The binder covers a patch on a phage protein from Eubacteriales where two helical stretches and their adjoining loops lie side by side. One part of this surface is mostly polar, and the other is rich in leucine. The binder is a 78-residue helical miniprotein that meets the patch with its first and third helices. All structures and binding effects described here are computed, and none has been measured.

Target sequence: MIETVILEYLNQNLDVPVYMERPEKDIGEFVVLEKLGAGRTDHITKATFALQSFGNTLFRAAEINEEVKAAMDDLILLTEISRSQLNSDYNYTDTEKKRYRYQAVYDVTHY

Starting binder: MAERVRKLRELLAEIGARERTAELERLERDATELEARSARLAALPPDSPEYEEERRAFLAMNKDLYRRALLERPRQLQ

Co-folded model of the target and the binder:
């Protein structure tokens, strides 16, 4: 699965752990990688990913988000990936759980 | 930190199984140093300033080596 390839890459390229689901102990700084969807056209798969950067402060969440974007922009270092493109990113603070969070959405093309 | 080293060594072994180059040999030597840094980190108190300094150095080196290894691995065509 392409999401596990991206997960391993991110865990080698970021200073915080990366998970595919929000951990039970929802404290500290980490990133959640979520596959939002995928489609196939002409033997090429296009998938959309959300990367949620959780920080202990809003500034930390923003810093982690910048590191996530730098890593995702270089995703083409992986032979499985032909394109990685930032769709959008934004402050996505979880006001219900009072967790500072940024979300970056990436469009990824892979074989 | 040991898991990061293990994954890097797995990647280097995959590369070496196909082709051995001078860059691969440099990467293998650097991976040995990265492993030594991991061991030093394991011996430091996690709340010490020495730990944080070593942690930053380890992570910077880990990232550099992993990206160099990815560049050494041939890109495959479909």
């Amino acid at each position: 699965m392409i999401e596990t390839v991206i997960l391993e890459y991110l865990n080698q390229n970021l200073d915080v752990p990366v998970y595919m689901e929000r951990p039970e102990k929802d404290i500290g700084e980490f990133v959640v990688l979520e596959k939002l969807g995928a489609g196939r056209t002409d033997h090429i798969t296009k998938a959309t990913f959300a990367l949620q950067s959780f920080g202990n402060t809003l500034f930390r969440a923003a810093e982690i988000n910048e590191e996530v974007k730098a890593a995702m922009d270089d995703l083409i270092l992986l032979t499985e990936i032909s394109r990685s493109q930032l769709n959008s990113d934004y402050n996505y603070t979880d006001t219900e759980k009072k967790r500072y969070r940024y979300q970056a959405v990436y469009d990824v093309t892979h074989y | 930190m040991a898991e990061r080293v293990r994954k890097l060594r797995e990647l280097l072994a995959e590369i070496g199984a196909r082709e051995r180059t001078a860059e691969l040999e440099r990467l293998e030597r650097d991976a040995t140093e990265l492993e030594a840094r991991s061991a030093r980190l394991a011996a430091l108190p996690p709340d010490s300033p020495e730990y944080e300094e070593e942690r930053r150095a380890f992570l910077a080196m880990n990232k550099d080596l992993y990206r160099r290894a990815l560049l050494e691995r041939p890109r495959q065509l479909q």

## Mutant 1: Lys7→Gln

Introduce Lys7→Gln and what you get is no appreciable shift in predicted binding. In the binder's first helix, lysine rests against target Glu8, whereas glutamine hydrogen-bonds to target Gln12. One surface contact apparently substitutes for the other, and the starting binder remains the best design so far.

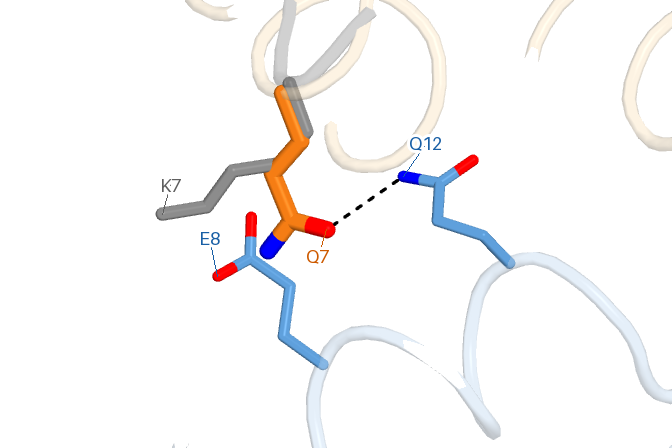
Lys7→Gln beside target Glu8 and Gln12, with the old side chain gray, the new one orange and target residues blue. Only one of the repeated predictions is pictured each time, with dashes for its possible hydrogen bonds; the discussion ignores those that don't recur across predictions.

## Mutant 2: Glu3→Arg

Predicted binding strength for the Glu3→Arg mutant seems far lower than for the best design so far. The first-helix glutamate only grazes target Gln12, yet with arginine there is no reliable bound structure. So faint a contact does not explain the drop, and Glu3 stays.

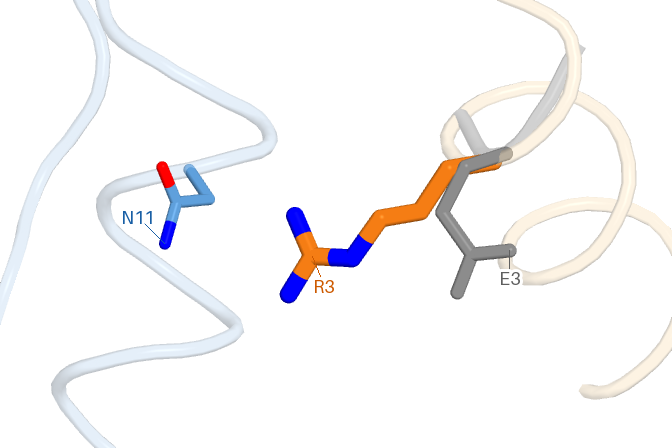
Glu3→Arg near target Asn11, overlaid on the earlier design's pose.

## Mutant 3: Lys7→Arg

The expectation is that Lys7→Arg leaves binding about the same. Arginine forms a salt bridge with target Glu8, which lysine merely leans on. Exposed charge pairs compete with water, which may be why this one adds so little. The change is not kept.

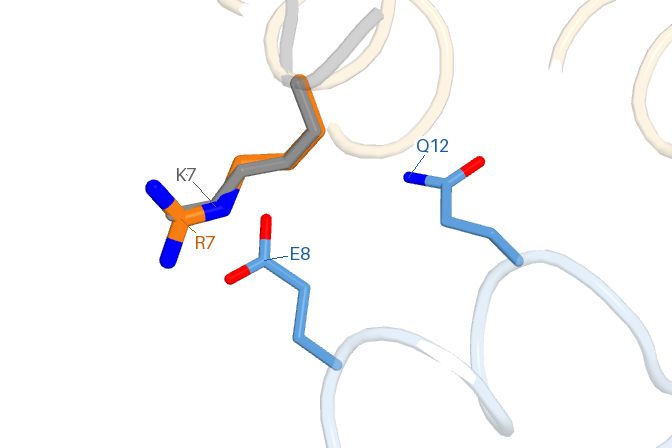
Lys7→Arg with target Glu8 and Gln12.

## Mutant 4: Lys63→Arg

Make the change Lys63→Arg and the prediction is an improvement in binding. From the third helix, lysine only brushes target Gln12 and Asn13. Arginine lies against Asn13 and forms a salt bridge with target Asp15, although binder Tyr66 gives up its own contact with Asn13. Arginine's longer reach and flat, charged tip probably let it engage both residues. This becomes the best design so far.

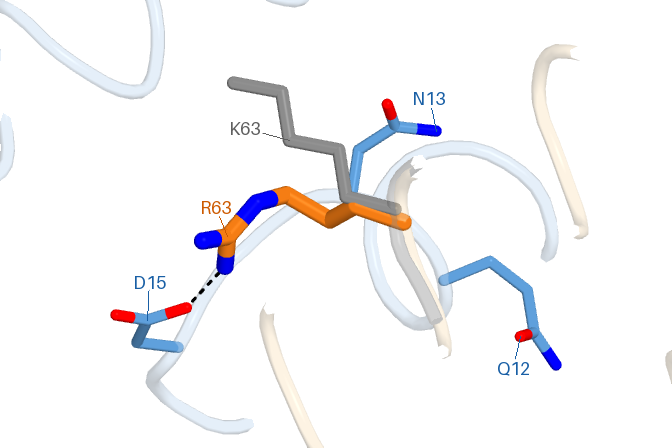
Lys63→Arg with target Gln12, Asn13 and Asp15.

## Mutant 5: Tyr66→Glu

For the Tyr66→Glu mutant, computed binding looks much weaker than for the best design so far. The third-helix tyrosine nestles against target Tyr9 and Gln12, and with glutamate the binder cannot be placed with confidence. Replacing a broad ring with a charge likely spoils that packing, so Tyr66 stays.

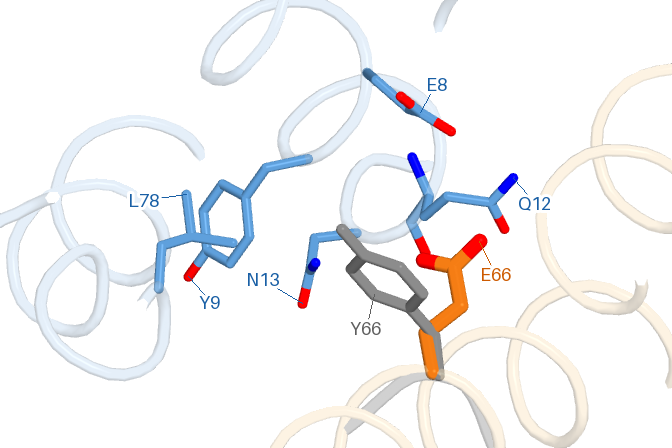
Tyr66→Glu near target Tyr9, Gln12 and Asn13, overlaid on the earlier design's pose.

## Mutant 6: Leu70→His

Leu70→His is expected to weaken binding greatly. One helical turn beyond Tyr66, this leucine sits against a nonpolar cluster of target Tyr9, Leu77 and Leu78. Histidine yields no dependable complex, plausibly because its polar ring suits the cluster poorly. The change is dropped.

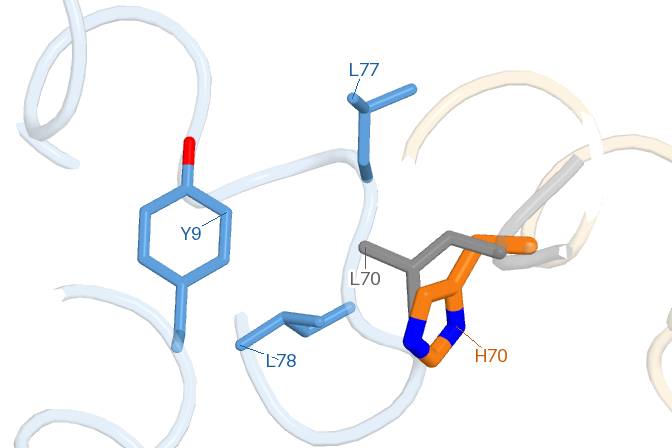
Leu70→His with target Tyr9, Leu77 and Leu78.

## Mutant 7: Lys7→Tyr, Leu59→Tyr, Arg67→Lys

Introduce Lys7→Tyr, Leu59→Tyr and Arg67→Lys together and the result is a steep decline in predicted binding. Binder Tyr7 touches target Gln12 as well as Glu8, and in the third helix Tyr59 rests on target Asp15 as leucine does. Lys67, further along, keeps arginine's salt bridge to target Asp74 and contact with target Leu77, but lacks its hydrogen bond to Asn13.

Elsewhere, binder Arg4 loses its hold on target Gln12, and binder Arg55 its bond to the Asp15 backbone. These losses may matter, but no single change can be blamed, and none is kept.

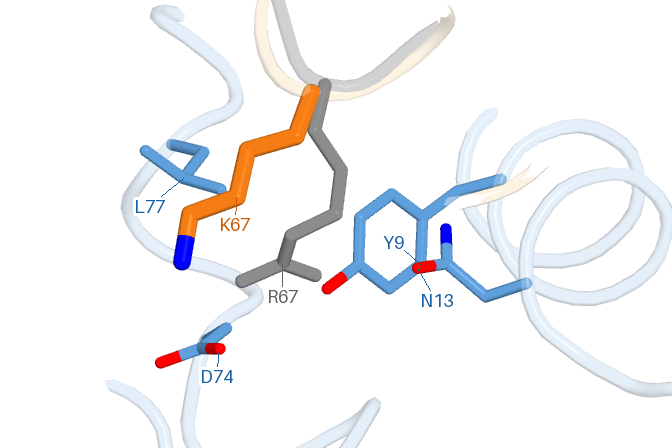
Arg67→Lys with target Asn13, Asp74 and Leu77.

## Mutant 8: Lys7→Thr, Asn62→His, Arg63→Gln

With Lys7→Thr, Asn62→His and Arg63→Gln, modelled binding strength seems far below that of the best design so far. No trustworthy pose emerges. The changes remove the lysine that touches target Glu8, the third-helix asparagine that hydrogen-bonds to target Gln12, and the charge that pairs with target Asp15. Their effects cannot be separated, and all are discarded.

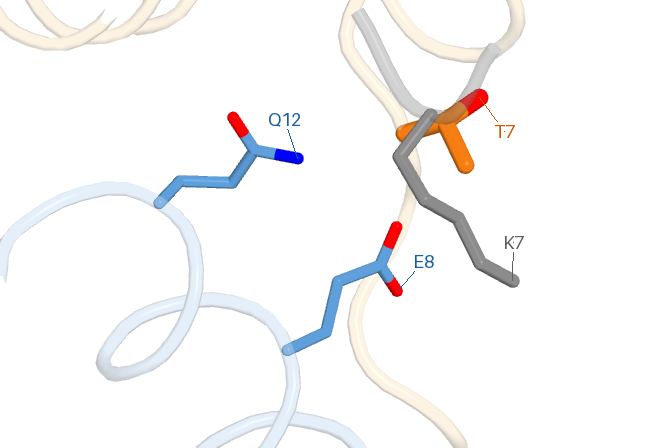
Lys7→Thr near target Glu8 and Gln12, overlaid on the earlier design's pose.

## Mutant 9: Leu70→Asp

The prediction is that Leu70→Asp weakens binding sharply. As with histidine, the binder's placement becomes uncertain. Aspartate offers target Tyr9, Leu77 and Leu78 little nonpolar surface, and its charge would be costly to shield from water. Leu70 stays.

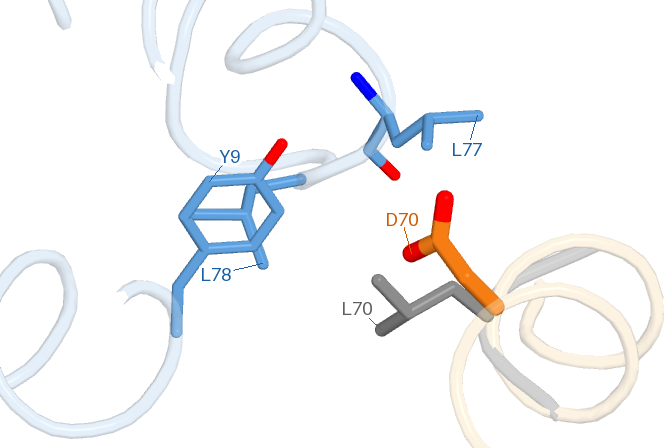
Leu70→Asp near target Tyr9, Leu77 and Leu78, overlaid on the earlier design's pose.

## Mutant 10: Arg4→Lys

Put in Arg4→Lys and what you get is a large decline in computed binding. From the first helix, arginine hydrogen-bonds to the backbone of target Asn11 and Leu14, while also bonding to and resting on Gln12. Lysine keeps all this and adds a bond to the Gln12 backbone. Binder Asn62 also reaches that backbone, and Tyr66 regains target Asn13.

The contacts do not account for the result, though arginine's broad tip may span the backbone oxygens with better geometry. Arg4 is retained.

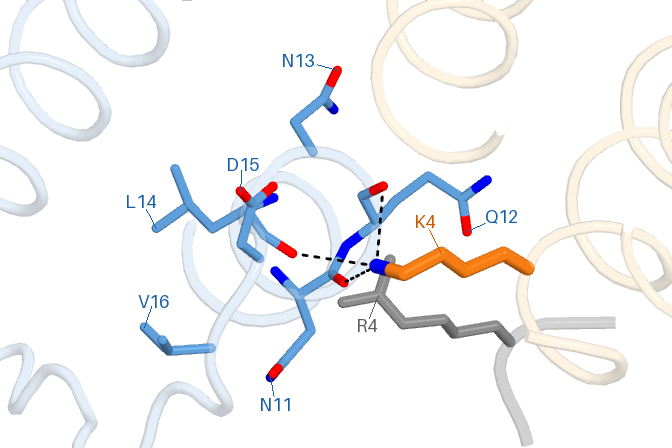
Arg4→Lys with target Asn11, Gln12 and Leu14.

## Mutant 11: Tyr66→Ser

Predicted binding for the Tyr66→Ser mutant appears much weaker than for the best design so far. Serine is too short to cover target Tyr9 and Gln12, and no convincing complex forms. Since a neutral replacement fares badly just as glutamate does, loss of the ring is the likely common cause. The change is dropped.

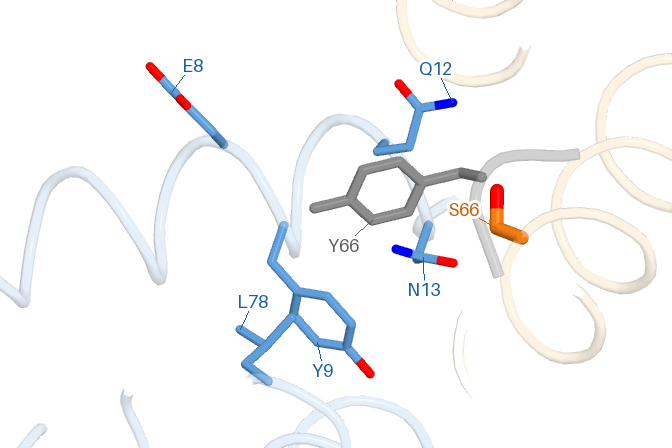
Tyr66→Ser with target Tyr9, Gln12 and Asn13.

## Mutant 12: Glu3→Tyr, Leu59→Asn, Arg67→Asn

Together, Glu3→Tyr, Leu59→Asn and Arg67→Asn are expected to weaken binding severely. Binder Tyr3 gains a hydrogen bond to target Glu8, and Asn59 adds one to target Asp15 while still resting on it. Asn67 keeps target Asn13 and Leu77 but loses Asp74. Binder Asn62 and Arg63 also gain bonds to the target backbone. The added bonds leave the decline unexplained, no change is isolated, and the mutant is set aside.

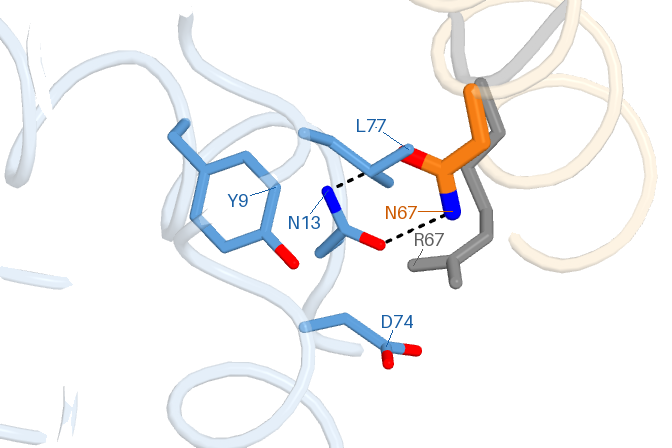
Arg67→Asn with target Asn13, Asp74 and Leu77.

## Mutant 13: Leu65→Ile

Introduce Leu65→Ile and the outcome is an improvement in predicted binding. Neither residue at this third-helix position makes lasting contact with the target. Binder Arg4 even stops packing against target Gln12, and Lys7 against target Glu8. Any benefit is presumably indirect, perhaps through how the binder's helices fit together. This is now the best design so far.

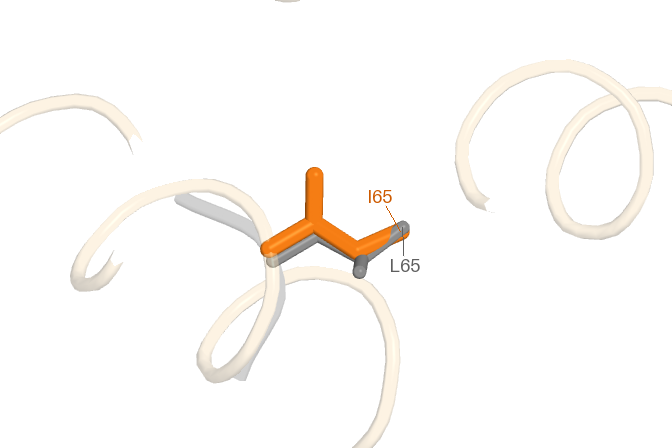
Leu65→Ile, with no target residue close enough to be drawn.

## Mutant 14: Ala2→Arg, Arg67→Asn, Pro74→Lys

With Ala2→Arg, Arg67→Asn and Pro74→Lys, computed binding strength seems higher than for the best design so far. Position 2, at the start of the first helix, has no stable target contact before or after. Asn67 again keeps target Asn13 and Leu77 while giving up Asp74. Late in the third helix, proline only skims target Thr79, whereas lysine lies against it and hydrogen-bonds to the backbone of target Ile76. Removing a proline may also steady the helix.

The binder's own Leu77 now meets target Thr79 and Arg4 settles back on target Gln12, while binder Arg73 loses its hydrogen bond to Thr79 and salt bridge to target Glu80. The credit belongs to the set, which is carried forward whole.

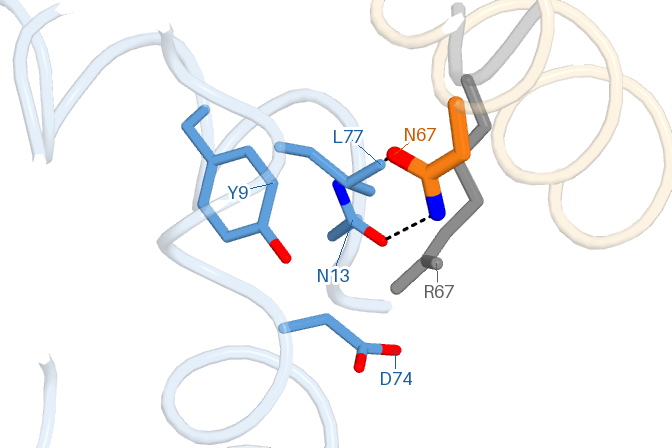
Arg67→Asn beside target Tyr9, Asn13, Asp74 and Leu77.

## Mutant 15: Asn62→Leu

The expectation is that Asn62→Leu greatly weakens binding. Leucine is close to asparagine in size but cannot make its hydrogen bond to target Gln12, and the modelled complex becomes unreliable. The site probably needs a well-placed polar group, so Asn62 stays.

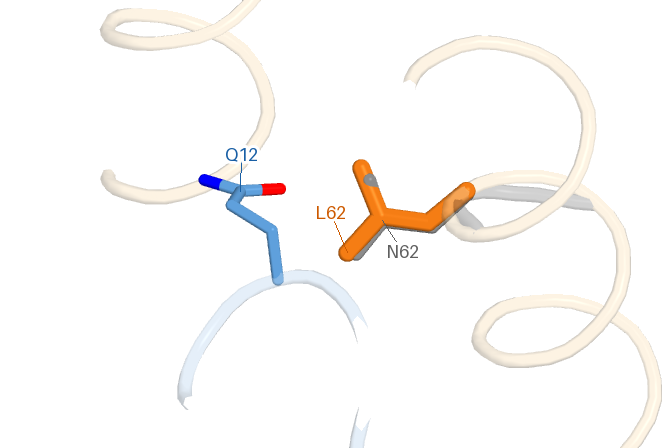
Asn62→Leu near target Gln12, overlaid on the earlier design's pose.

## Mutant 16: Arg55→Tyr

Make the change Arg55→Tyr and you get a decline in predicted binding. The third-helix arginine hydrogen-bonds to the backbone of target Asp15, while tyrosine finds no lasting partner. Binder Arg63 also loses a bond to the backbone of target Asn13. A long, flexible donor seems better suited to reaching this loop, and Arg55 is retained.

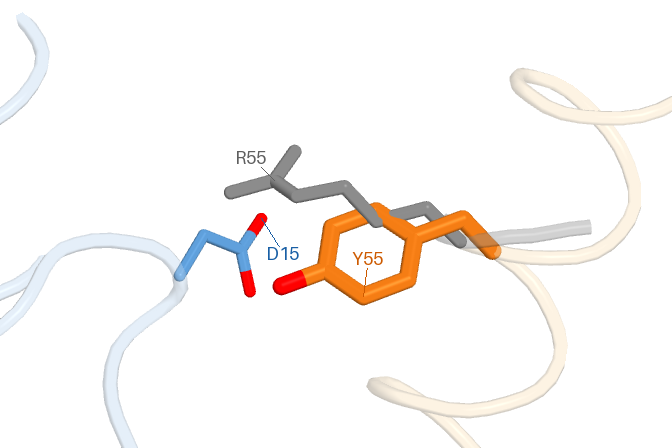
Arg55→Tyr with target Asp15.

## Mutant 17: Arg4→Phe, Asn67→Phe, Leu70→Trp

For the mutant with Arg4→Phe, Asn67→Phe and Leu70→Trp, predicted binding looks far weaker than for the best design so far. Its position on the target is uncertain. Phenylalanine side chains cannot replace the hydrogen bonds to target Asn11, Leu14 and Asn13, and tryptophan may crowd target Tyr9, Leu77 and Leu78. Any of these could be responsible, and none is kept.

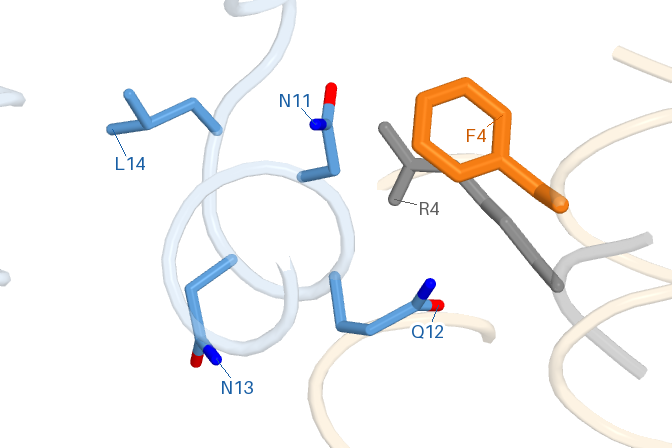
Arg4→Phe with target Asn11, Gln12, Asn13 and Leu14.

## Mutant 18: Leu59→Asn, Leu70→Lys, Arg73→Phe

In combination, Leu59→Asn, Leu70→Lys and Arg73→Phe are predicted to weaken binding drastically. No credible pose results. Before the changes, Leu59 rests on target Asp15, and Arg73 only grazes target Leu78, Thr79 and Glu80. A charge in place of Leu70, against the nonpolar cluster, is the likeliest cause given the histidine and aspartate results, but it is not isolated here. The set is dropped.

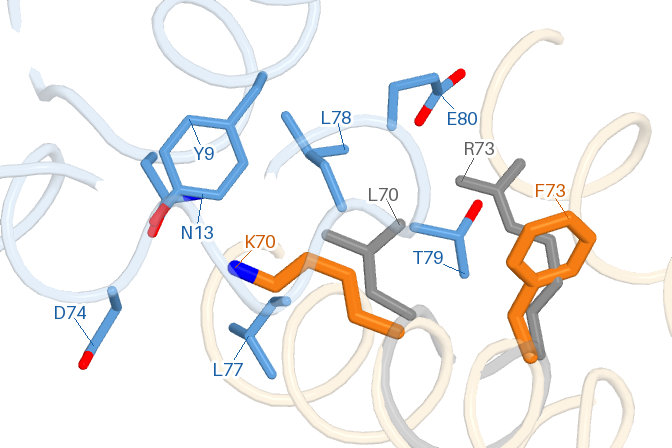
Leu70→Lys and Arg73→Phe near target Tyr9, Leu77, Leu78, Thr79 and Glu80, overlaid on the earlier design's pose.

## Mutant 19: Leu8→Trp

Introduce Leu8→Trp and what you get is a large decline in modelled binding. Both residues make only glancing contact with target Gln12, so the interface offers no explanation. The bulky ring may disturb how the first helix packs within the binder. Leu8 stays.

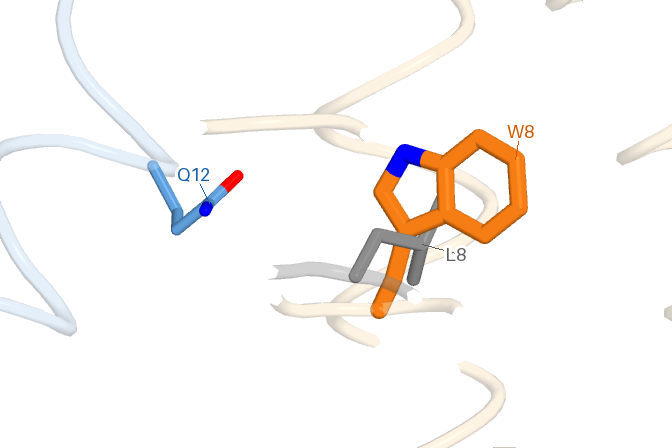
Leu8→Trp with target Gln12.

## The final design and what the target favors

The best design overall is mutant 14, which carries Ala2→Arg, Lys63→Arg, Leu65→Ile, Arg67→Asn and Pro74→Lys. It is predicted to bind far better than the starting binder, and its interface is modelled with confidence.

Final binder: MRERVRKLRELLAEIGARERTAELERLERDATELEARSARLAALPPDSPEYEEERRAFLAMNRDIYNRALLERKRQLQ

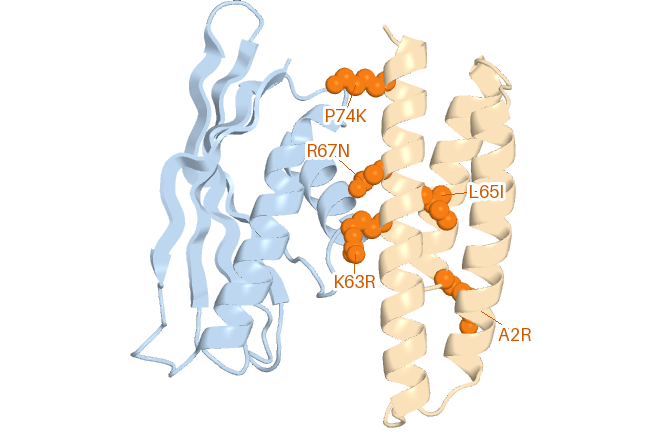
The whole final complex, with the target pale blue, the binder pale orange and side chains that differ from the start as orange spheres.

The predictions favor a nonpolar center, with the binder's Tyr66 ring over target Tyr9 and Gln12 and its Leu70 against target Tyr9, Leu77 and Leu78. On the polar side, they favor arginine at binder position 4 for the backbone of target Asn11 and Leu14, arginines at 55 and 63 for target Asp15, and asparagine at 62 for target Gln12.

Binder Leu59, Asn67, Leu71, Lys74 and Leu77 complete the interface, although none is tested alone. Isoleucine is preferred to leucine at 65, away from the target, and position 7 accepts lysine, glutamine or arginine.

The predictions argue against polar or charged residues at binder position 70, losing the ring at 66, leucine at 62, tyrosine at 55 and even lysine at 4. Arginine at 3 and tryptophan at 8 are also best avoided, however lightly those positions touch the target.